The starting design is a 71-residue minibinder that sets a short strand and a group of helices against a copper-binding protein from Sphingomonas.

Target sequence: MTTKSIIIAGTALLLAPGSTTAWAQSAKPAAAAKVGTGAGTITALDTRAGTVTIKHGAIPAIGWPAMTMTFRASPPTLLKNLRTGQRVGFTAKAQGMNAEVTAIRPQ

Starting binder sequence: SNNNNLNFEFSEDVKREMMRELERRAPGAESDEEVVEELMEILREMYGLEGEEYDEFVYMMALKLLDYKLQ

The two are predicted to dock like this:
């Protein structure tokens, strides 16, 4: 069957909708990691994804204003004993657009 | 990318402060592009986000704030 050649046209469409934007194609140089201590309230947990959402105050050491943001926990086991609604202190490591929590505890 | 889905929201106090500072610095900014550029400068100054490694994050923050302004 020679009809398999026609299916290849779908691959070209994937290139068009996933066409790499300039920012996606340009490899950003590795940003220097910045580390800061924040405090806030847990508004969501996703232990399957290993993420925690925190409504936090400013974190001056990394230049972040007060906001609610979702962080990856590194390691994910940091989230084991946490609950939504808890006030927490945490250490954030930021590298450009990427952010993770490397330490977190109830306050 | 899914990680660039703007999974953050500024506090209401930060939004108000940024709008006040925008109005102080650029009263009558004429285009969305001018507003974004001014917000980026304000964010860089207020939060010490100078440097190319922050440009994407600063831009996304400015877009969030523009969206708030346009409501």
């Amino acid at each position: 069957m020679t009809t398999k050649s026609i299916i290849i046209a779908g691959t070209a469409l994937l290139l068009a909708p996933g066409s790499t934007t300039a920012w996606a194609q340009s490899a950003k140089p590795a940003a220097a990691a910045k580390v800061g201590t924040g405090a806030g309230t847990i508004t969501a947990l996703d232990t399957r994804a290993g993420t925690v959402t925190i409504k936090h105050g400013a974190i001056p050491a990394i230049g972040w204003p007060a906001m609610t943001m979702t962080f990856r926990a590194s390691p994910p086991t940091l989230l084991k004993n946490l609950r939504t609604g808890q006030r927490v202190g945490f250490t954030a490591k930021a590298q450009g657009m990427n952010a993770e929590v490397t330490a977190i505890r109830p306050q | 990318s899914n990680n660039n889905n703007l999974n953050f929201e500024f506090s209401e106090d930060v939004k108000r402060e940024m709008m006040r500072e925008l109005e102080r610095r650029a009263p009558g900014a004429e285009s969305d592009e001018e507003v974004v550029e001014e917000l980026m400068e304000i964010l860089r100054e207020m939060y010490g986000l100078e440097g190319e490694e922050y440009d994407e994050f600063v831009y996304m923050m400015a877009l969030k704030l523009l969206d708030y302004k346009l409501q």

The binder's strand pairs with the target through backbone hydrogen bonds, from E9 to target T68 and from the adjoining loop residue S11 to target A66. Binder F8 rests on target M67 and M69, while F10, V14, Y47, L49 and F57 cover the target loop from G63 to A66. In the third helix, E53 meets target A31, Y54 meets target K34, and E56 and M60 flank target M97.

All structures and outcomes here are computed, not measured. Each variant is built on and compared with the best design so far, called the template. Edits always refer to binder positions.

The first variant changes N to D at position 7 and F to P at position 10. N7 grazes target T68 to T70, and F10 lies on target P65. Incorporating these edits is predicted to reduce affinity. No reliable binding arrangement emerges, so neither edit can be singled out.

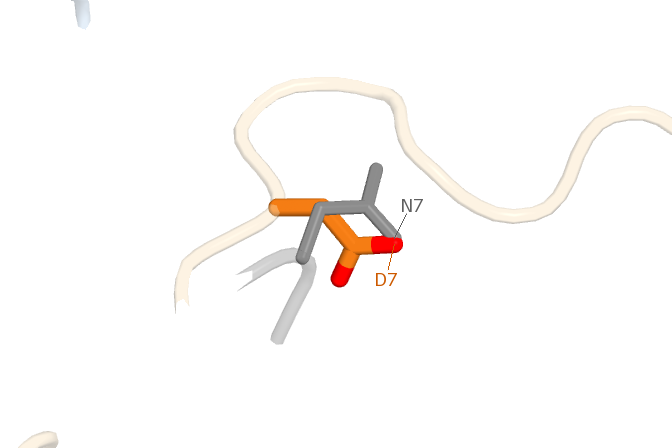
N to D at position 7, with no target residue near enough to draw; close-ups show old side chains in gray, new ones in orange and target residues in blue. Throughout, dashed lines are the polar contacts of just the one model drawn; the text follows the consensus of the predictions, so the two can differ.

Two strand edits follow, F to L at position 8, which covers target M67 and M69, and E to T at position 9, which pairs with target T68. With these, the binder likely ranks below the template in predicted affinity. Its placement is uncertain. Leucine may cover the methionines less fully, but its effect cannot be separated from the threonine's.

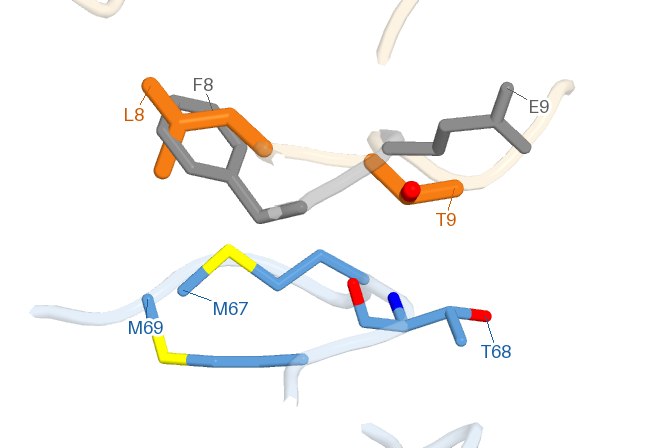
F to L at position 8 and E to T at position 9, overlaid on the template's pose beside target M67, T68 and M69.

The next variant changes S to A at position 11, against target A66, and E to M at position 38, which has no stable target contact. The predicted effect on target engagement is an improvement, and both edits enter the template. A11 keeps the backbone bond and packing with target A66, and M38 stays out of the interface, so the contacts do not explain the gain.

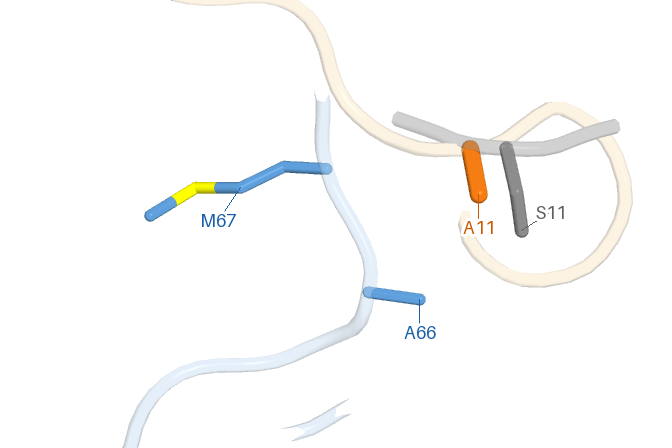
S to A at position 11, beside target A66 and M67.

Four edits come together: N to Y at position 5, L to P at position 6, F to P at position 10 and E to D at position 53. N5 brushes target M97 and L6 rests on it, F10 covers target P65, and E53 meets target P29 and A31. This binder is predicted to bind more weakly than the template. Y5 takes over target M97 and P6 moves to target M69, while P10 leaves target P65 and D53 keeps only target A31. Added packing by L49, F57 and M61 apparently does not compensate.

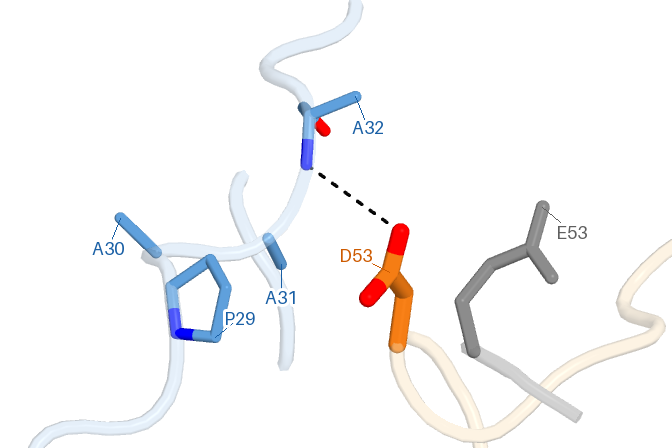
E to D at position 53, beside target P29 to A32.

Another variant changes F to L at position 8, E to G at position 9, F to Y at position 10 and L to V at position 49. The old strand residues run along target P65 and M67 to M69, and L49 skims target I62 and G63. Modelled engagement wanes sharply. No dependable pose is found; glycine's flexibility could loosen the strand pairing, though it is not tested alone.

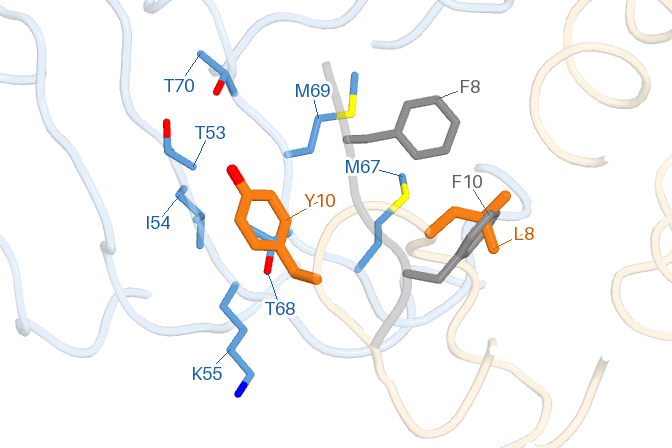
F to L at position 8 and F to Y at position 10, overlaid on the template's pose near target T53 to K55 and M67 to T70.

A single edit, Y to D at position 54, replaces a tyrosine that hydrogen-bonds to target K34 and lies against it. Incorporating it is predicted to boost affinity greatly, and it joins the template. D54 forms a salt bridge with target K34, the binder repositions, and L49 settles on target G63. A negative carboxylate probably suits the positive lysine better than a neutral ring does.

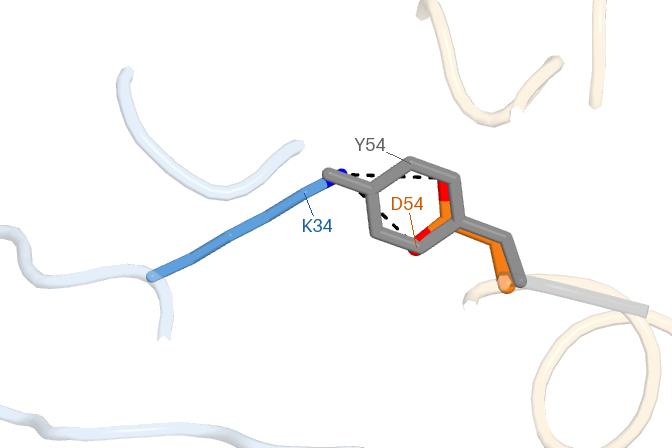
Y to D at position 54 beside target K34, with the old binder overlaid on the new pose.

Next come F to M at position 8, over target M67 and M69, and D to E at position 55, which lacks a lasting contact. With these edits, the binder likely ranks alongside the template in predicted affinity, and neither is kept. M8 only grazes target T68 and M69, and L6 loses target M69 and M97. Gains may offset this, as F10 reaches target M67, E53 target K34 and F57 target M69.

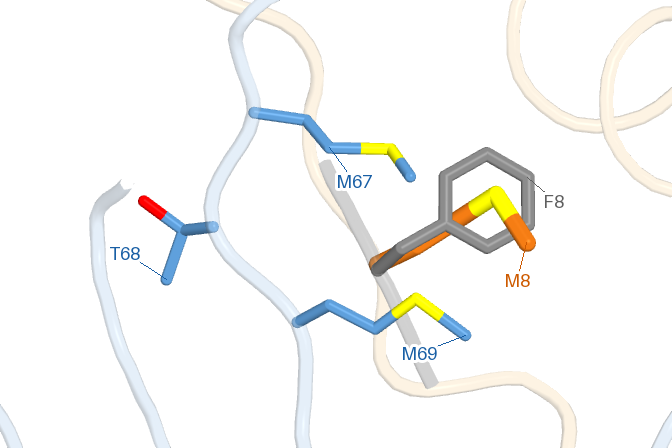
F to M at position 8, beside target M67, T68 and M69.

The following variant changes V to L at position 14, on target P65, and D to E at position 32, outside the interface. The predicted effect on engagement is a large reduction. L14 still meets target P65, now joined by M61, but the binder shifts. The longer leucine may disturb a close fit, although a contribution from E32 is not excluded.

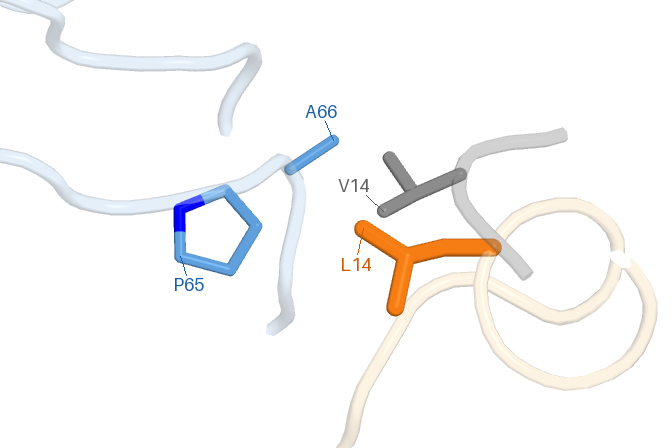
V to L at position 14, beside target P65 and A66.

The edit A to W at position 11 replaces the residue that bonds to the backbone of target A66 and nestles against it. This binder is expected to bind much more weakly than the template. It has no trustworthy pose. Where serine and alanine both fit, the bulky indole probably prevents the backbones from meeting.

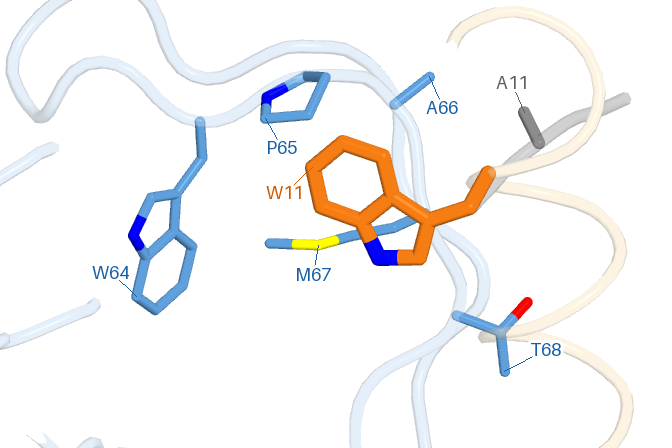
A to W at position 11, overlaid on the template's pose beside target W64 to T68.

Another single edit, Y to I at position 47, replaces a ring spanning target G63 and P65. Predicted engagement falls steeply. I47 reaches only target G63, and as the binder moves, L49 loses target G63 and E53 loses target A31. The shorter, branched side chain seems unable to span the loop, and a flat ring is a natural partner for proline.

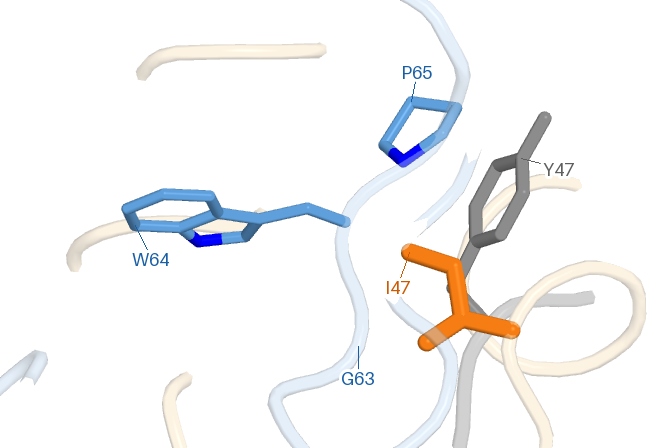
Y to I at position 47, beside target G63, W64 and P65.

The next variant combines N to H at position 3, F to M at position 8, F to P at position 10 and M to E at position 60. N3 has no stable contact, F8 covers target M67 and M69, F10 target P65, and M60 target M97. Incorporating the set is predicted to boost affinity, and all four edits enter the template.

In a shifted pose, M8 bridges target M67, M69 and M97, and E60 still lies along target M97. H3 stays free, P10 only brushes target A66 and M67, and L6 loses its packing. F57 extends over target P65 and M67, and E53 reaches target K34. Proline may leave room for F57, but the edits at 8 and 10 both appeared earlier without benefit, so the credit belongs to the combination.

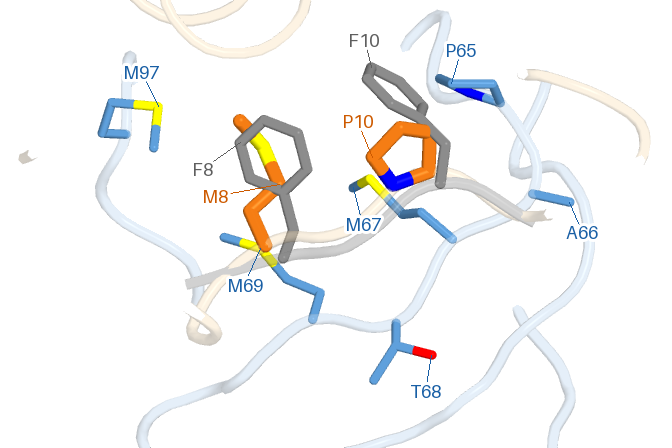
F to M at position 8 and F to P at position 10, beside target P65 to M69 and M97.

Two helix edits follow, E to T at position 53 and E to P at position 56. E53 lies on target A31 and forms a salt bridge with target K34, while E56 rests on target M97. With these edits, the binder likely ranks far below the template in predicted affinity. T53 loses contact, P56 hardly reaches target M97, and the displaced binder loses both the D54 salt bridge and F57's hold on target P65. Removing a charge and putting proline into a helix could each contribute.

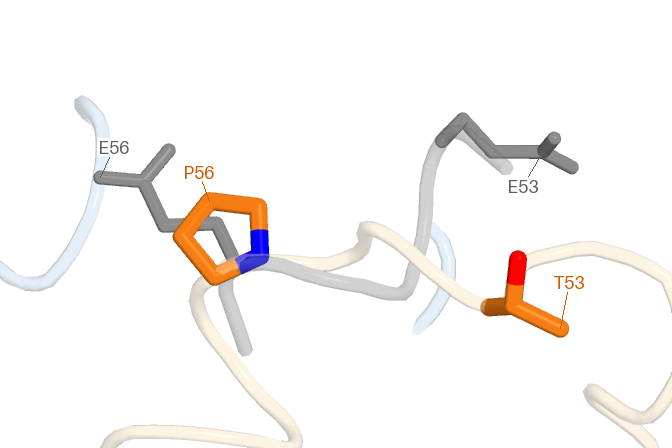
E to T at position 53 and E to P at position 56, with the old binder overlaid on the new pose and no target residue near enough to draw.

The next pair is M to W at position 8, among the target methionines, and Y to Q at position 47, over target G63 and P65. The predicted effect on engagement is a reduction. W8 keeps the same partners and E56 gains target G96, while Q47 trades its packing for a hydrogen bond to the backbone of target G63. As with isoleucine, uncovering target P65 is a plausible cost, though tryptophan may share responsibility.

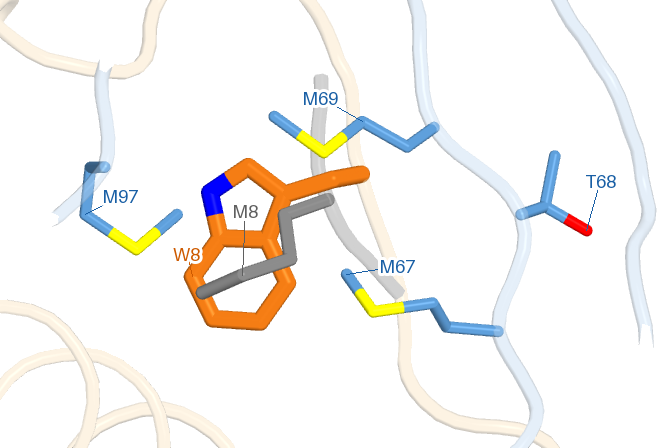
M to W at position 8, beside target M67 to M69 and M97.

Another variant changes Y to A at position 47, L to A at position 49, E to K at position 52 and E to I at position 56. Y47 and L49 cover the loop around target G63, E52 skims target K28, and E56 meets target M97. This binder is predicted to bind far more weakly than the template. It cannot be placed reliably. The alanines remove much of the loop's cover, a likely but unisolated cause.

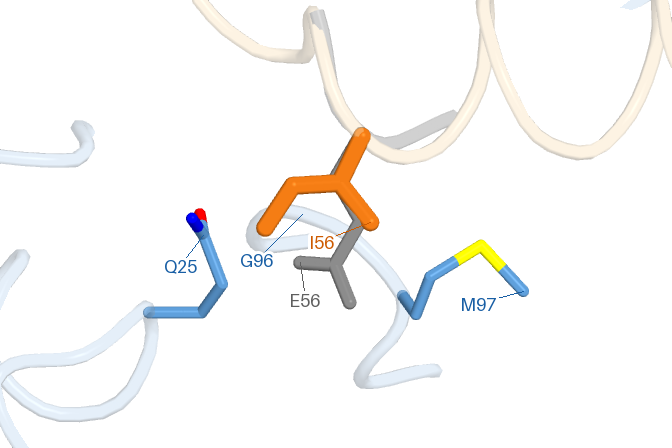
E to I at position 56, overlaid on the template's pose near target Q25, G96 and M97.

Next are N to I at position 7, E to W at position 53, E to K at position 56 and E to L at position 60. N7 pairs with the backbone of target T70, E53 engages target A31 and K34, and E56 and E60 flank target M97. Modelled engagement wanes. I7 keeps its pairing and adds packing on target T53 and T68, L6 reaches target T70, and K56 and L60 retain target M97. W53 lies on target A31, Q95 and G96 but gives up the salt bridge, which may outweigh the extra packing.

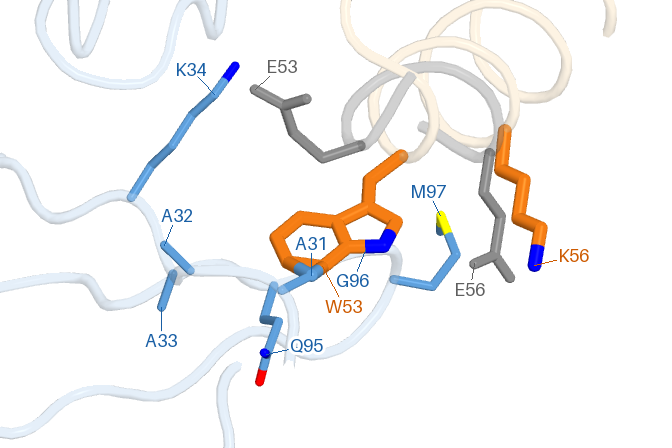
E to W at position 53 and E to K at position 56, near target A31 to K34 and Q95 to M97.

The following variant changes A to S at position 11, R to E at position 16, M to K at position 46 and E to M at position 60. A11 meets target A66 and E60 target M97; the others make no lasting contact. Incorporating these edits is predicted to leave affinity about the same, and the template stays. S11 and M60 keep the same contacts, suggesting that both positions accept either residue.

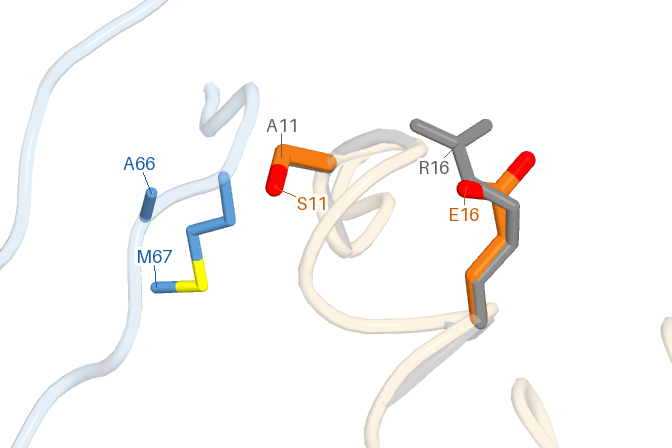
A to S at position 11 and R to E at position 16, with the old binder overlaid on the new pose and target A66 and M67 drawn.

Another set comprises N to D at position 7, E to R at position 9, F to S at position 57 and E to R at position 60. N7 and E9 pair with target T70 and T68, F57 covers target W64, P65 and M67, and E60 meets target M97. With these edits, the binder likely ranks far below the template in predicted affinity. No credible pose results, and lost aromatic packing cannot be separated here from the altered charges.

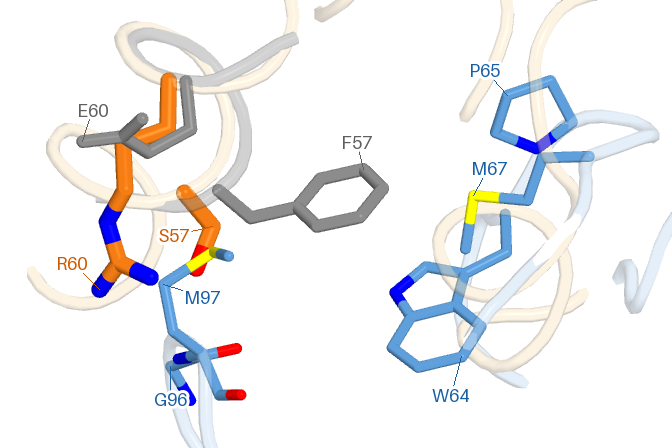
F to S at position 57 and E to R at position 60, overlaid on the template's pose near target W64, P65, M67, G96 and M97.

The edit F to N at position 57 alone replaces the ring lying on target W64, P65 and M67. The predicted effect on engagement is a large reduction. Again the binder has no dependable placement. A small polar side chain probably cannot fill this hydrophobic site, consistent with the serine variant.

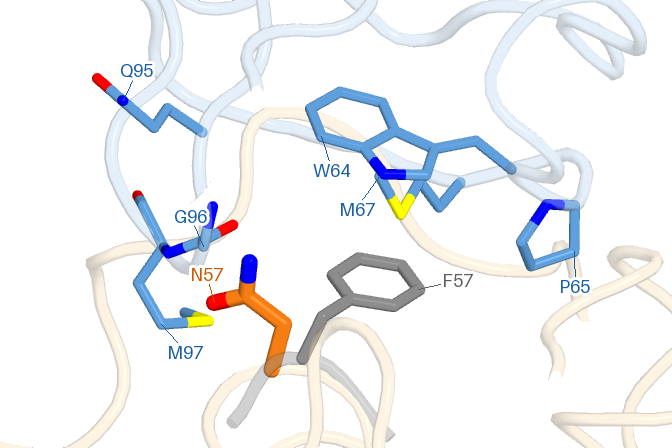
F to N at position 57, overlaid on the template's pose near target W64, P65, M67 and Q95 to M97.

A further variant changes M to F at position 8, among the target methionines, and P to L at position 10, which skims target A66 and M67. This binder is predicted to bind about as strongly as the template, which is retained. In a shifted pose, F8 keeps target M67 and M69, and L6 takes up target M97. L10 covers target P65 and M67, while F57 leaves target P65 and E53 loses packing on target K34. The contacts appear to be redistributed without net gain.

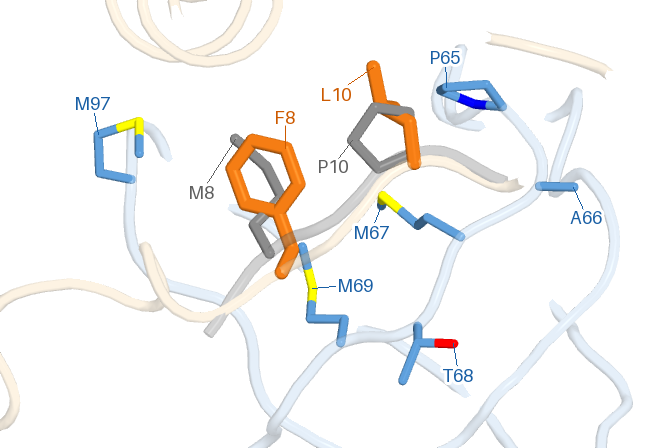
M to F at position 8 and P to L at position 10, beside target P65 to M69 and M97.

The best design overall carries H3, M8, P10, A11, M38, D54 and E60. Its predicted binding is far better than the starting design's, and its interface is modelled with confidence.

Final binder sequence: SNHNNLNMEPAEDVKREMMRELERRAPGAESDEEVVEMLMEILREMYGLEGEEDDEFVYEMALKLLDYKLQ

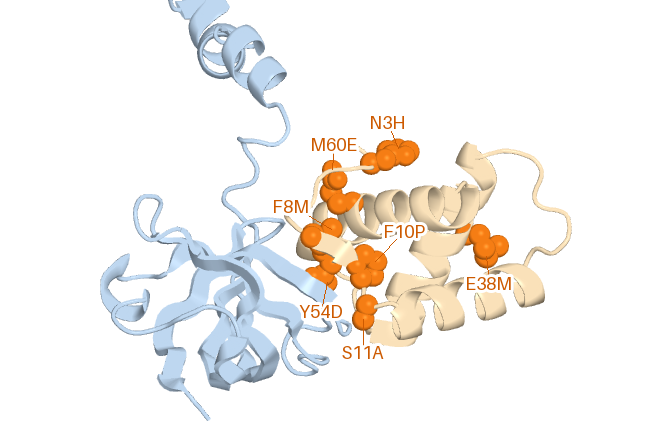
The final complex, with the target in pale blue, the binder in pale orange and side chains that differ from the start as orange spheres.

Against this target, the predictions favor a strand whose backbone at binder positions 7, 9 and 11 pairs with target T70, T68 and A66. Position 11 should be small, alanine or serine rather than tryptophan. Position 8 suits methionine or phenylalanine over the target methionines, while the preference at position 10 depends on context. Every variant replacing E9 fares worse, though always alongside other edits.

The predictions also favor aromatic cover of the target loop from G63 to P65, supplied by binder Y47 and F57, with V14 and L49 in support. Acidic side chains suit target K34, most clearly D54 and probably E53 as well. Beside target M97, position 60 accepts glutamate or methionine. The changes to avoid are shrinking the rings at 47 and 57, crowding position 11 and, less certainly, enlarging V14, placing proline at 56 or trading a salt bridge to target K34 for extra packing.